Client: What chemical problem does this site pose for a nanobody?

Consultant: The target, a PemK/MazF family toxin from Ellagibacter, offers an acidic surface with exposed backbone and aromatic rings. A binder must replace the water around those polar groups with well-placed partners. The structures and changes in binding discussed here are all computed, and none is confirmed by measurement.

Client: Here is the target: MICEQGEVLYVDFEPHVGHEPAKYRPAIVLSADAFNRVSSMTVVAPITSTDNGYPMHSKIDCEDVSGFACVEQMKAVDLNARKCKHVGYAEEQQMNALLSLAGAVFGI

And the starting nanobody: QVQLQESGGGLVQAGGSLRLSCAASGHTSSLTSVGWFRQAPGKEREFVGAIYLRHGSTSYADSVKDRFTISRDNAKNTVYLEMNNLKPEDTAVYYCAASEKRLSKLYLQEKYEYWGQGTQVTVSS

Predicted starting complex, target first:
Amino acid sequence: MICEQGEVLYVDFEPHVGHEPAKYRPAIVLSADAFNRVSSMTVVAPITSTDNGYPMHSKIDCEDVSGFACVEQMKAVDLNARKCKHVGYAEEQQMNALLSLAGAVFGI
Amino acid sequence: QVQLQESGGGLVQAGGSLRLSCAASGHTSSLTSVGWFRQAPGKEREFVGAIYLRHGSTSYADSVKDRFTISRDNAKNTVYLEMNNLKPEDTAVYYCAASEKRLSKLYLQEKYEYWGQGTQVTVSS
């Protein structure tokens, strides 16, 4: 599956044994569209409902998902190997703020 | 540069079913989402449901949830609204709308750039 930057989805991040139910957690796609088209991996950040005031957390609203993207927890995942449920896209200005924050992680 | 045409409206008895079609033509590869809206006489236009074309994720107004289903045929550039268990309060002109933007909320009608002319649905009791 090929996701787009700014896409919000539920992802099952945990390995499961046998009949265990999926543990969906909301996440947002950070990686650019061009990267997503050529890589088996997608860079995502998890979304938490709790605002702990951390400077690396950024507000995200998408349909019925509302929370904070945790940029410091961004990671590459193989979304083809995981159960996912697509929600929609993050609000444009929130995505711009999130990407600016992600750039700051790398000193850009 | 996108044109939308609704079809499939008509008169139906309460409890009946109809399927509306929204055919898109023109520069349709840029479209990200299609929404259905309706306007009853004397009322403001309201959201019915919508679909993200790429992933097929759908959203519905509470009043039609579990009775209406939106599907797509991307090869035909057509979105369908299947309406079941119709009620007299579903009587309205139904419009399809489309957007090129990556929408965070599908129910906001002002975010849609392209609109069809509408098709009348009348539900008799």

Consultant: Numbering runs sequentially along each chain. The binder's CDR2 and CDR3 loops meet target residues including Glu4, Glu7, Glu63 and the strand from His86 to Tyr89. Each round mutates the reference, meaning the best design so far.

Client: Take Arg102Lys with Leu106Ile, in CDR3. Arg102 touches target Gln5 and Tyr89 and forms salt bridges with Glu4 and Asp33; Leu106 meets Glu63. Which is predicted to bind more tightly, variant or reference?

Consultant: The variant, which becomes the reference. Lys102 keeps only Tyr89 here, Ile106 retains Glu63, and binder Ser59 lets go of Glu63. Binder Leu103 gains a backbone hydrogen bond with Tyr89, so the loop may sit better, though neither mutation can be credited alone.

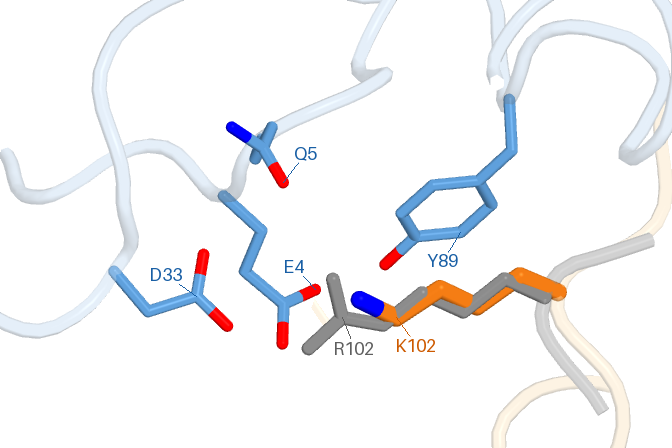
Arg102Lys near Glu4, Gln5, Asp33 and Tyr89, with the old side chain gray, the new one orange and target residues blue. Throughout, dashed lines are the polar contacts of just the one model drawn; the discussion ignores those that don't recur across predictions.

Client: In CDR2, Tyr52 hydrogen-bonds to target Glu63 and rests against Gly88 and Tyr89. Tighter or looser after Tyr52Phe?

Consultant: Looser, by prediction. The ring stays against Gly88 and Tyr89 but loses Glu63, suggesting that the hydroxyl matters.

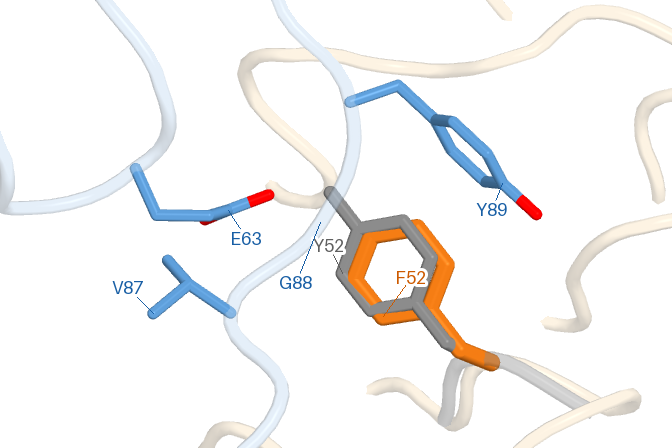
Tyr52Phe with target Glu63, Gly88 and Tyr89.

Client: Arg54 pairs with target Glu4 and bonds to Ile2's backbone. Ser104 bonds backbone to backbone with Glu63, beside Ala90 and Glu91. Is Arg54Glu with Ser104Tyr an upgrade?

Consultant: No, a large predicted downgrade, with no reliable docking. Glu54 could repel Glu4, and Tyr104 could crowd its neighbours; either might suffice.

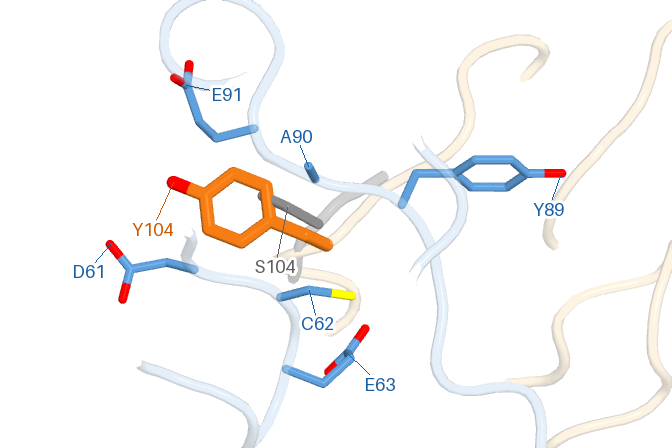
Ser104Tyr overlaid on the earlier pose, near target Glu63, Ala90 and Glu91.

Client: Leu103 has that backbone bond with target Tyr89. How does Leu103Phe compare with the reference?

Consultant: The reference is predicted to bind far more tightly. Phe103 only grazes Tyr89 and Glu91, the bond disappears, and binder Ser104 leaves Ala90. The ring probably displaces the loop.

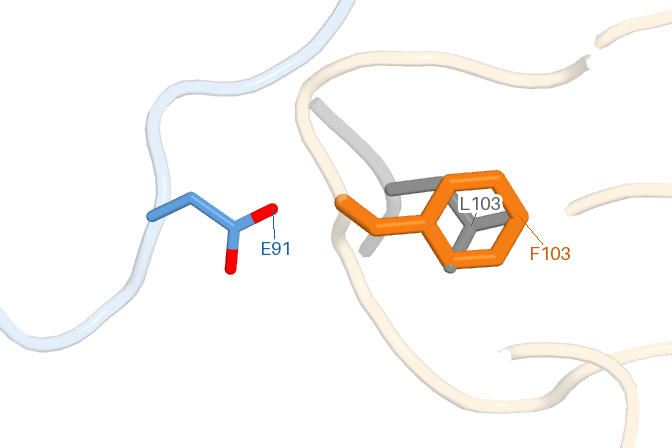
Leu103Phe beside target Glu91.

Client: Tyr52 holds target Glu63, Gly88 and Tyr89, while Lys105 just brushes Glu63. Tighter or looser after Tyr52Lys with Lys105His?

Consultant: Much looser in the model, which finds no convincing arrangement. Losing the tyrosine is a plausible cause, but His105 may contribute.

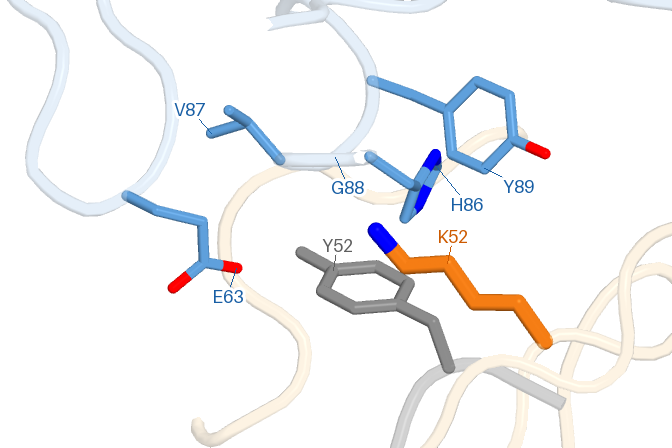
Tyr52Lys with target Glu63, His86, Gly88 and Tyr89.

Client: Arg54 engages target Ile2 and Glu4; His55 hydrogen-bonds to Glu7 and leans on His86. Is Arg54Lys with His55Gln an upgrade?

Consultant: Yes, a predicted upgrade, and both carry forward. Lys54 preserves arginine's contacts, Gln55 hydrogen-bonds to Glu7, His86 and Tyr89, and binder Tyr52 and Ser57 gain contact with His86. A flexible amide that both donates and accepts may suit this pocket, although the mutations come together.

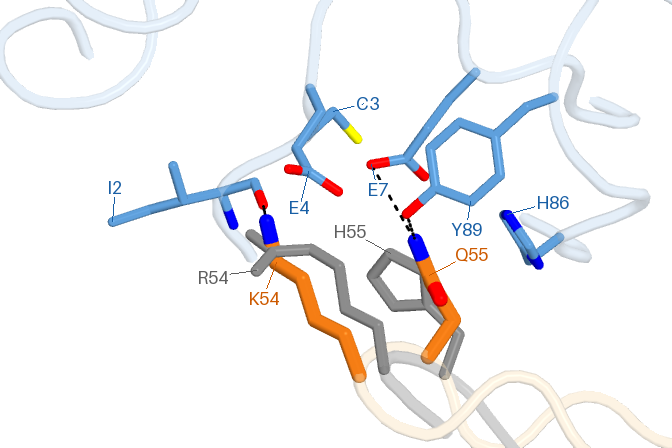
Arg54Lys and His55Gln with target Ile2, Glu4, Glu7, His86 and Tyr89.

Client: Thr32, in CDR1, has no lasting target contact. Which binds more tightly, Thr32Arg or the reference?

Consultant: Neither; the predictions look equivalent, so threonine stays. Arg32 pairs with target Glu4 and touches Tyr89. Binder Lys102 gains a bond to Gln5's backbone, but it and Lys54 lose the Glu4 salt bridges they make in this reference. Apparently Glu4 just swaps partners.

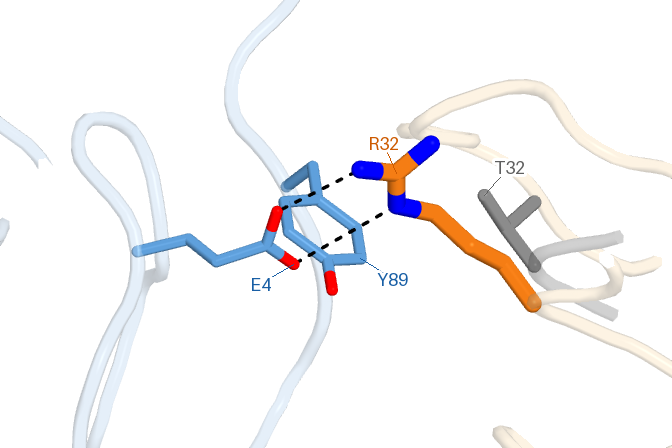
Thr32Arg with target Glu4 and Tyr89.

Client: Ser57 hydrogen-bonds to target His86; Ile106 lies against Glu63 and bonds to it through its backbone. Tighter or looser after Ser57Thr with Ile106His?

Consultant: Far looser, as computed. Thr57 still touches His86 but loses the hydrogen bond, while His106 keeps the Glu63 contacts. Threonine's methyl may misalign the hydroxyl, though histidine could also cost something.

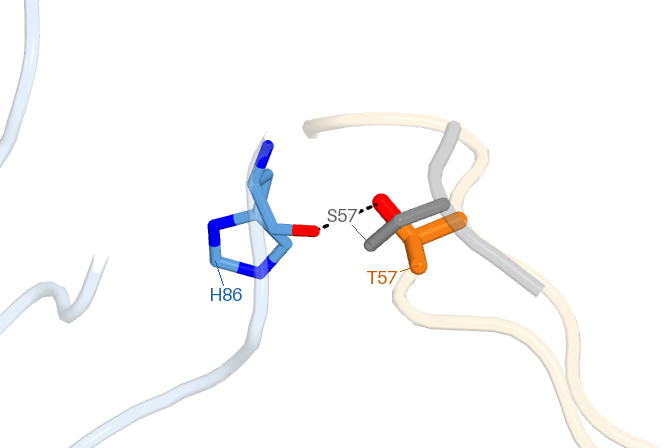
Ser57Thr beside target His86.

Client: Tyr107 only skims target Glu63. Is Tyr107Leu an upgrade?

Consultant: No, a large predicted downgrade. Leu107 makes no stable contact, and the interface shifts: binder Tyr52 and Ser104 lose their Glu63 bonds, Ser59 gains one, and Leu103's backbone switches from target Tyr89 to Glu92. The tyrosine may help position CDR3.

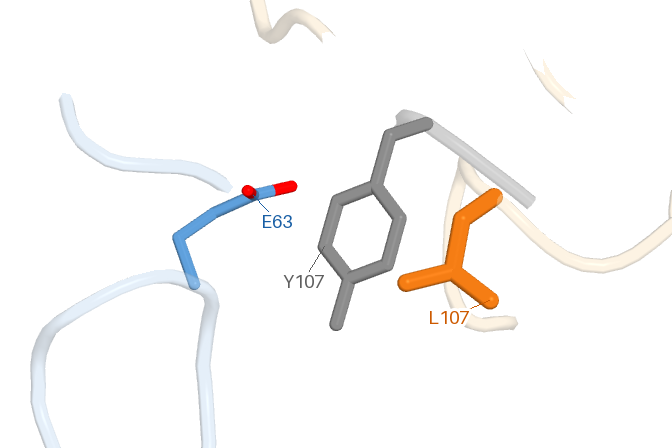
Tyr107Leu near target Glu63.

Client: Ser104 meets target Glu63 and Glu91, with Tyr107 at Glu63's fringe. Compare Ser104Gly plus Tyr107Ile with the reference.

Consultant: The predictions favor the reference by far; the variant has no dependable binding position. Glycine may loosen the loop while isoleucine removes support, but their effects are inseparable.

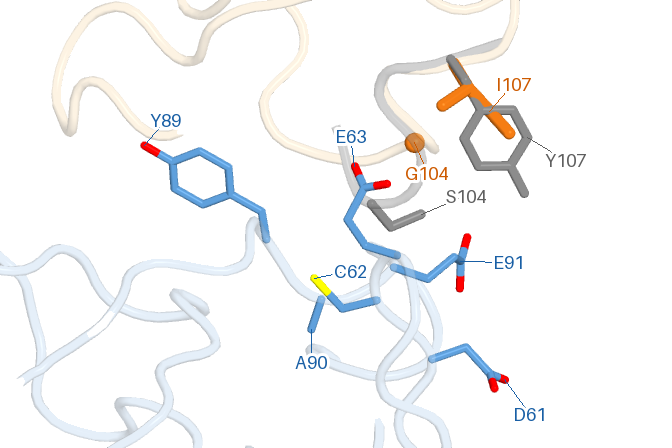
Ser104Gly and Tyr107Ile overlaid on the earlier pose, near target Glu63, Ala90 and Glu91.

Client: Tighter or looser after Ser57Gly with Tyr107His, replacing the serine on target His86 and the tyrosine near Glu63?

Consultant: Much looser, by prediction. Neither new residue keeps hold of the target, and binder Gln55 also loses its His86 bond. Serine may organize that corner, though the change at 107 clouds this.

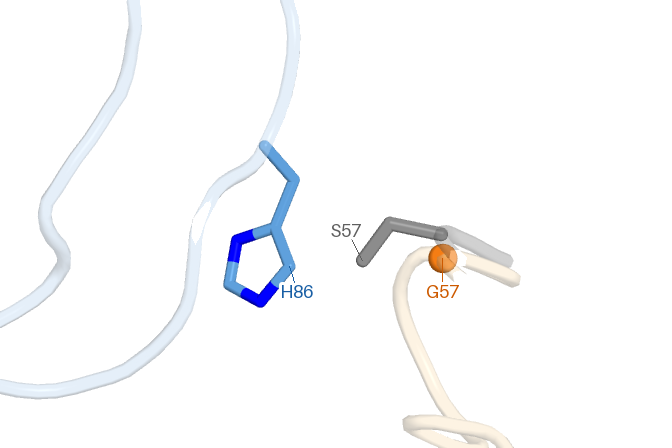
Ser57Gly beside target His86.

Client: Tyr52 spans target Glu63, His86, Gly88 and Tyr89, and Ser57 shares His86. Is Tyr52Trp with Ser57Gln an upgrade?

Consultant: No, a steep predicted downgrade, without a credible complex. Two larger side chains probably overfill the space along that strand.

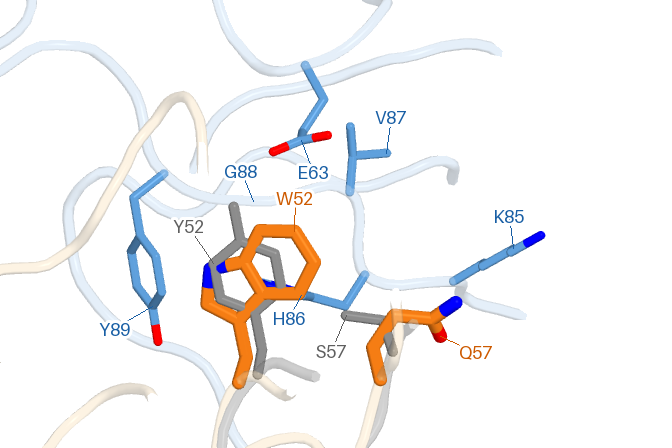
Tyr52Trp and Ser57Gln with target Glu63, His86, Gly88 and Tyr89.

Client: Ser59, in CDR2, now makes no consistent target contact. Which binds more tightly, Ser59His or the reference?

Consultant: Ser59His, according to the model, and it becomes the reference. His59 lies against target Glu63 and hydrogen-bonds to Val87's backbone. It seems to bridge a gap that serine is too short to span.

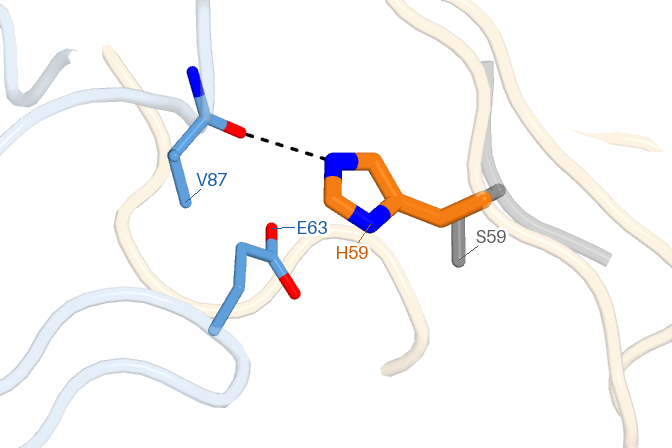
Ser59His with target Glu63 and Val87.

Client: Tyr107 still sits at the edge of target Glu63. Tighter or looser after Tyr107Arg?

Consultant: The prediction is looser, even though Arg107 forms a salt bridge with Glu63. That pairing may not repay the loss of the ring's support.

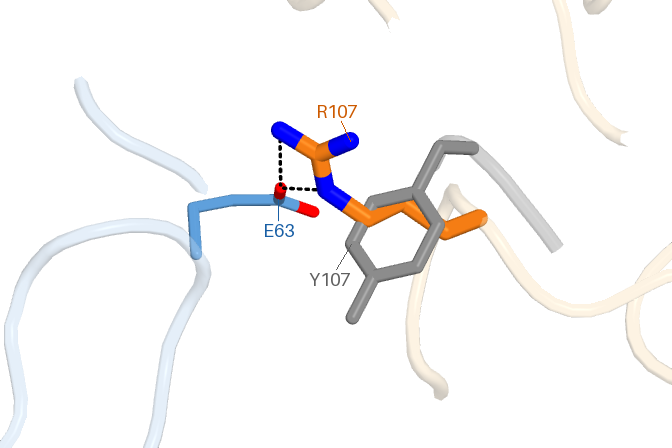
Tyr107Arg near target Glu63.

Client: Lys54 bonds to target Ile2's backbone and pairs with Glu4. Is the reversal, Lys54Arg, an upgrade?

Consultant: No, more of a predicted sidegrade, so lysine stays. Arg54 keeps those partners and adds a salt bridge with Glu7. Either positive side chain seems adequate, hinting that Gln55 drove the earlier paired gain.

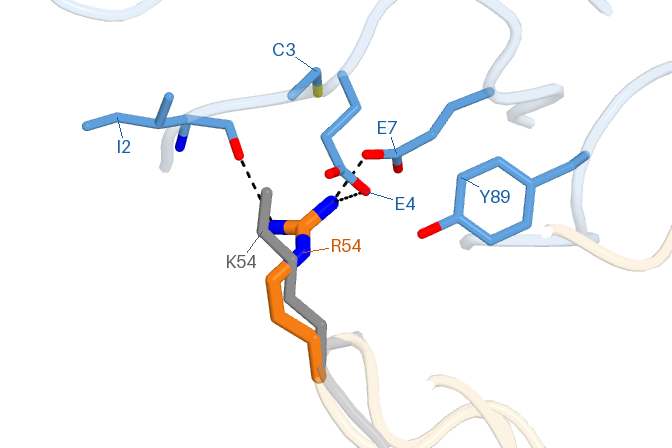
Lys54Arg with target Ile2, Glu4 and Glu7.

Client: Tyr107 brushes target Glu63, and Leu108 has no regular contact. Compare Tyr107Arg plus Leu108Lys with the reference.

Consultant: They look equivalent in the predictions, and the reference stays. Arg107 only grazes Glu63, and Lys108 stays clear of the target. Lys108 appears to offset arginine's penalty, but the contacts do not explain how.

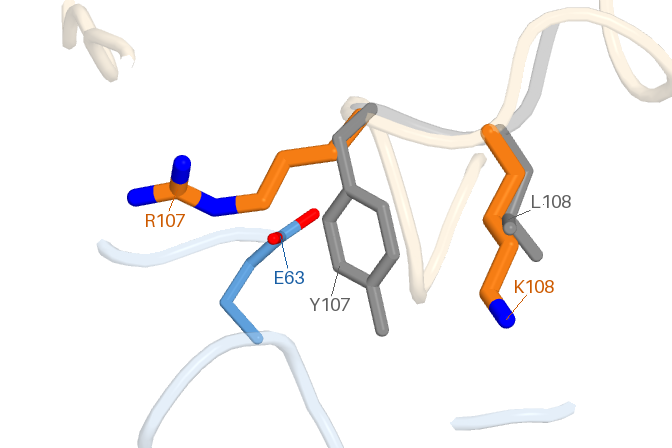
Tyr107Arg and Leu108Lys near target Glu63.

Client: Which design is best overall?

Consultant: The one carrying Arg54Lys, His55Gln, Ser59His, Arg102Lys and Leu106Ile. It is predicted to bind far better than the start, with a confidently modelled interface.

Its sequence is: QVQLQESGGGLVQAGGSLRLSCAASGHTSSLTSVGWFRQAPGKEREFVGAIYLKQGSTHYADSVKDRFTISRDNAKNTVYLEMNNLKPEDTAVYYCAASEKKLSKIYLQEKYEYWGQGTQVTVSS

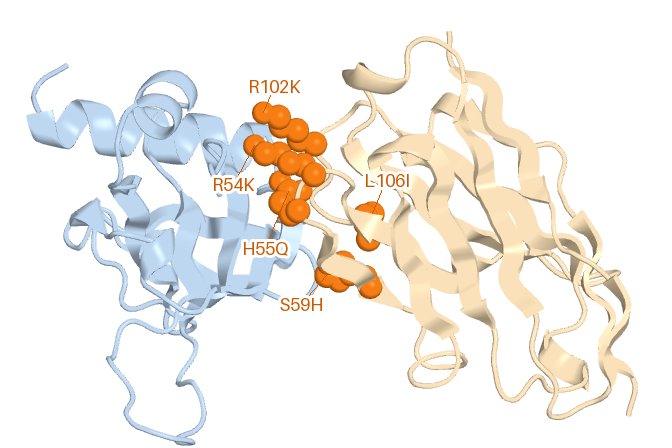
The final complex, with the target pale blue, the binder pale orange and side chains changed from the start as orange spheres.

Client: So what does this target want from a binder?

Consultant: In CDR2, the predictions favor tyrosine at 52, with its hydroxyl on target Glu63, and a positive residue at 54 for Glu4. They favor glutamine at 55 near Glu7, a small serine at 57 against His86, and histidine at 59 reaching Val87's backbone.

In CDR3, they favor Lys102 by target Glu4 and Tyr89, with Leu103, Ser104 and Ile106 presenting their backbone to Tyr89 and Glu63, apparently supported by Tyr107. They disfavor a bulky ring at 103, replacing 107 on its own, and the paired changes that resize 57 or 104 or make 54 acidic. Despite the acidic surface, extra salt bridges bring no predicted gain by themselves; well-fitted hydrogen bonds appear to matter more.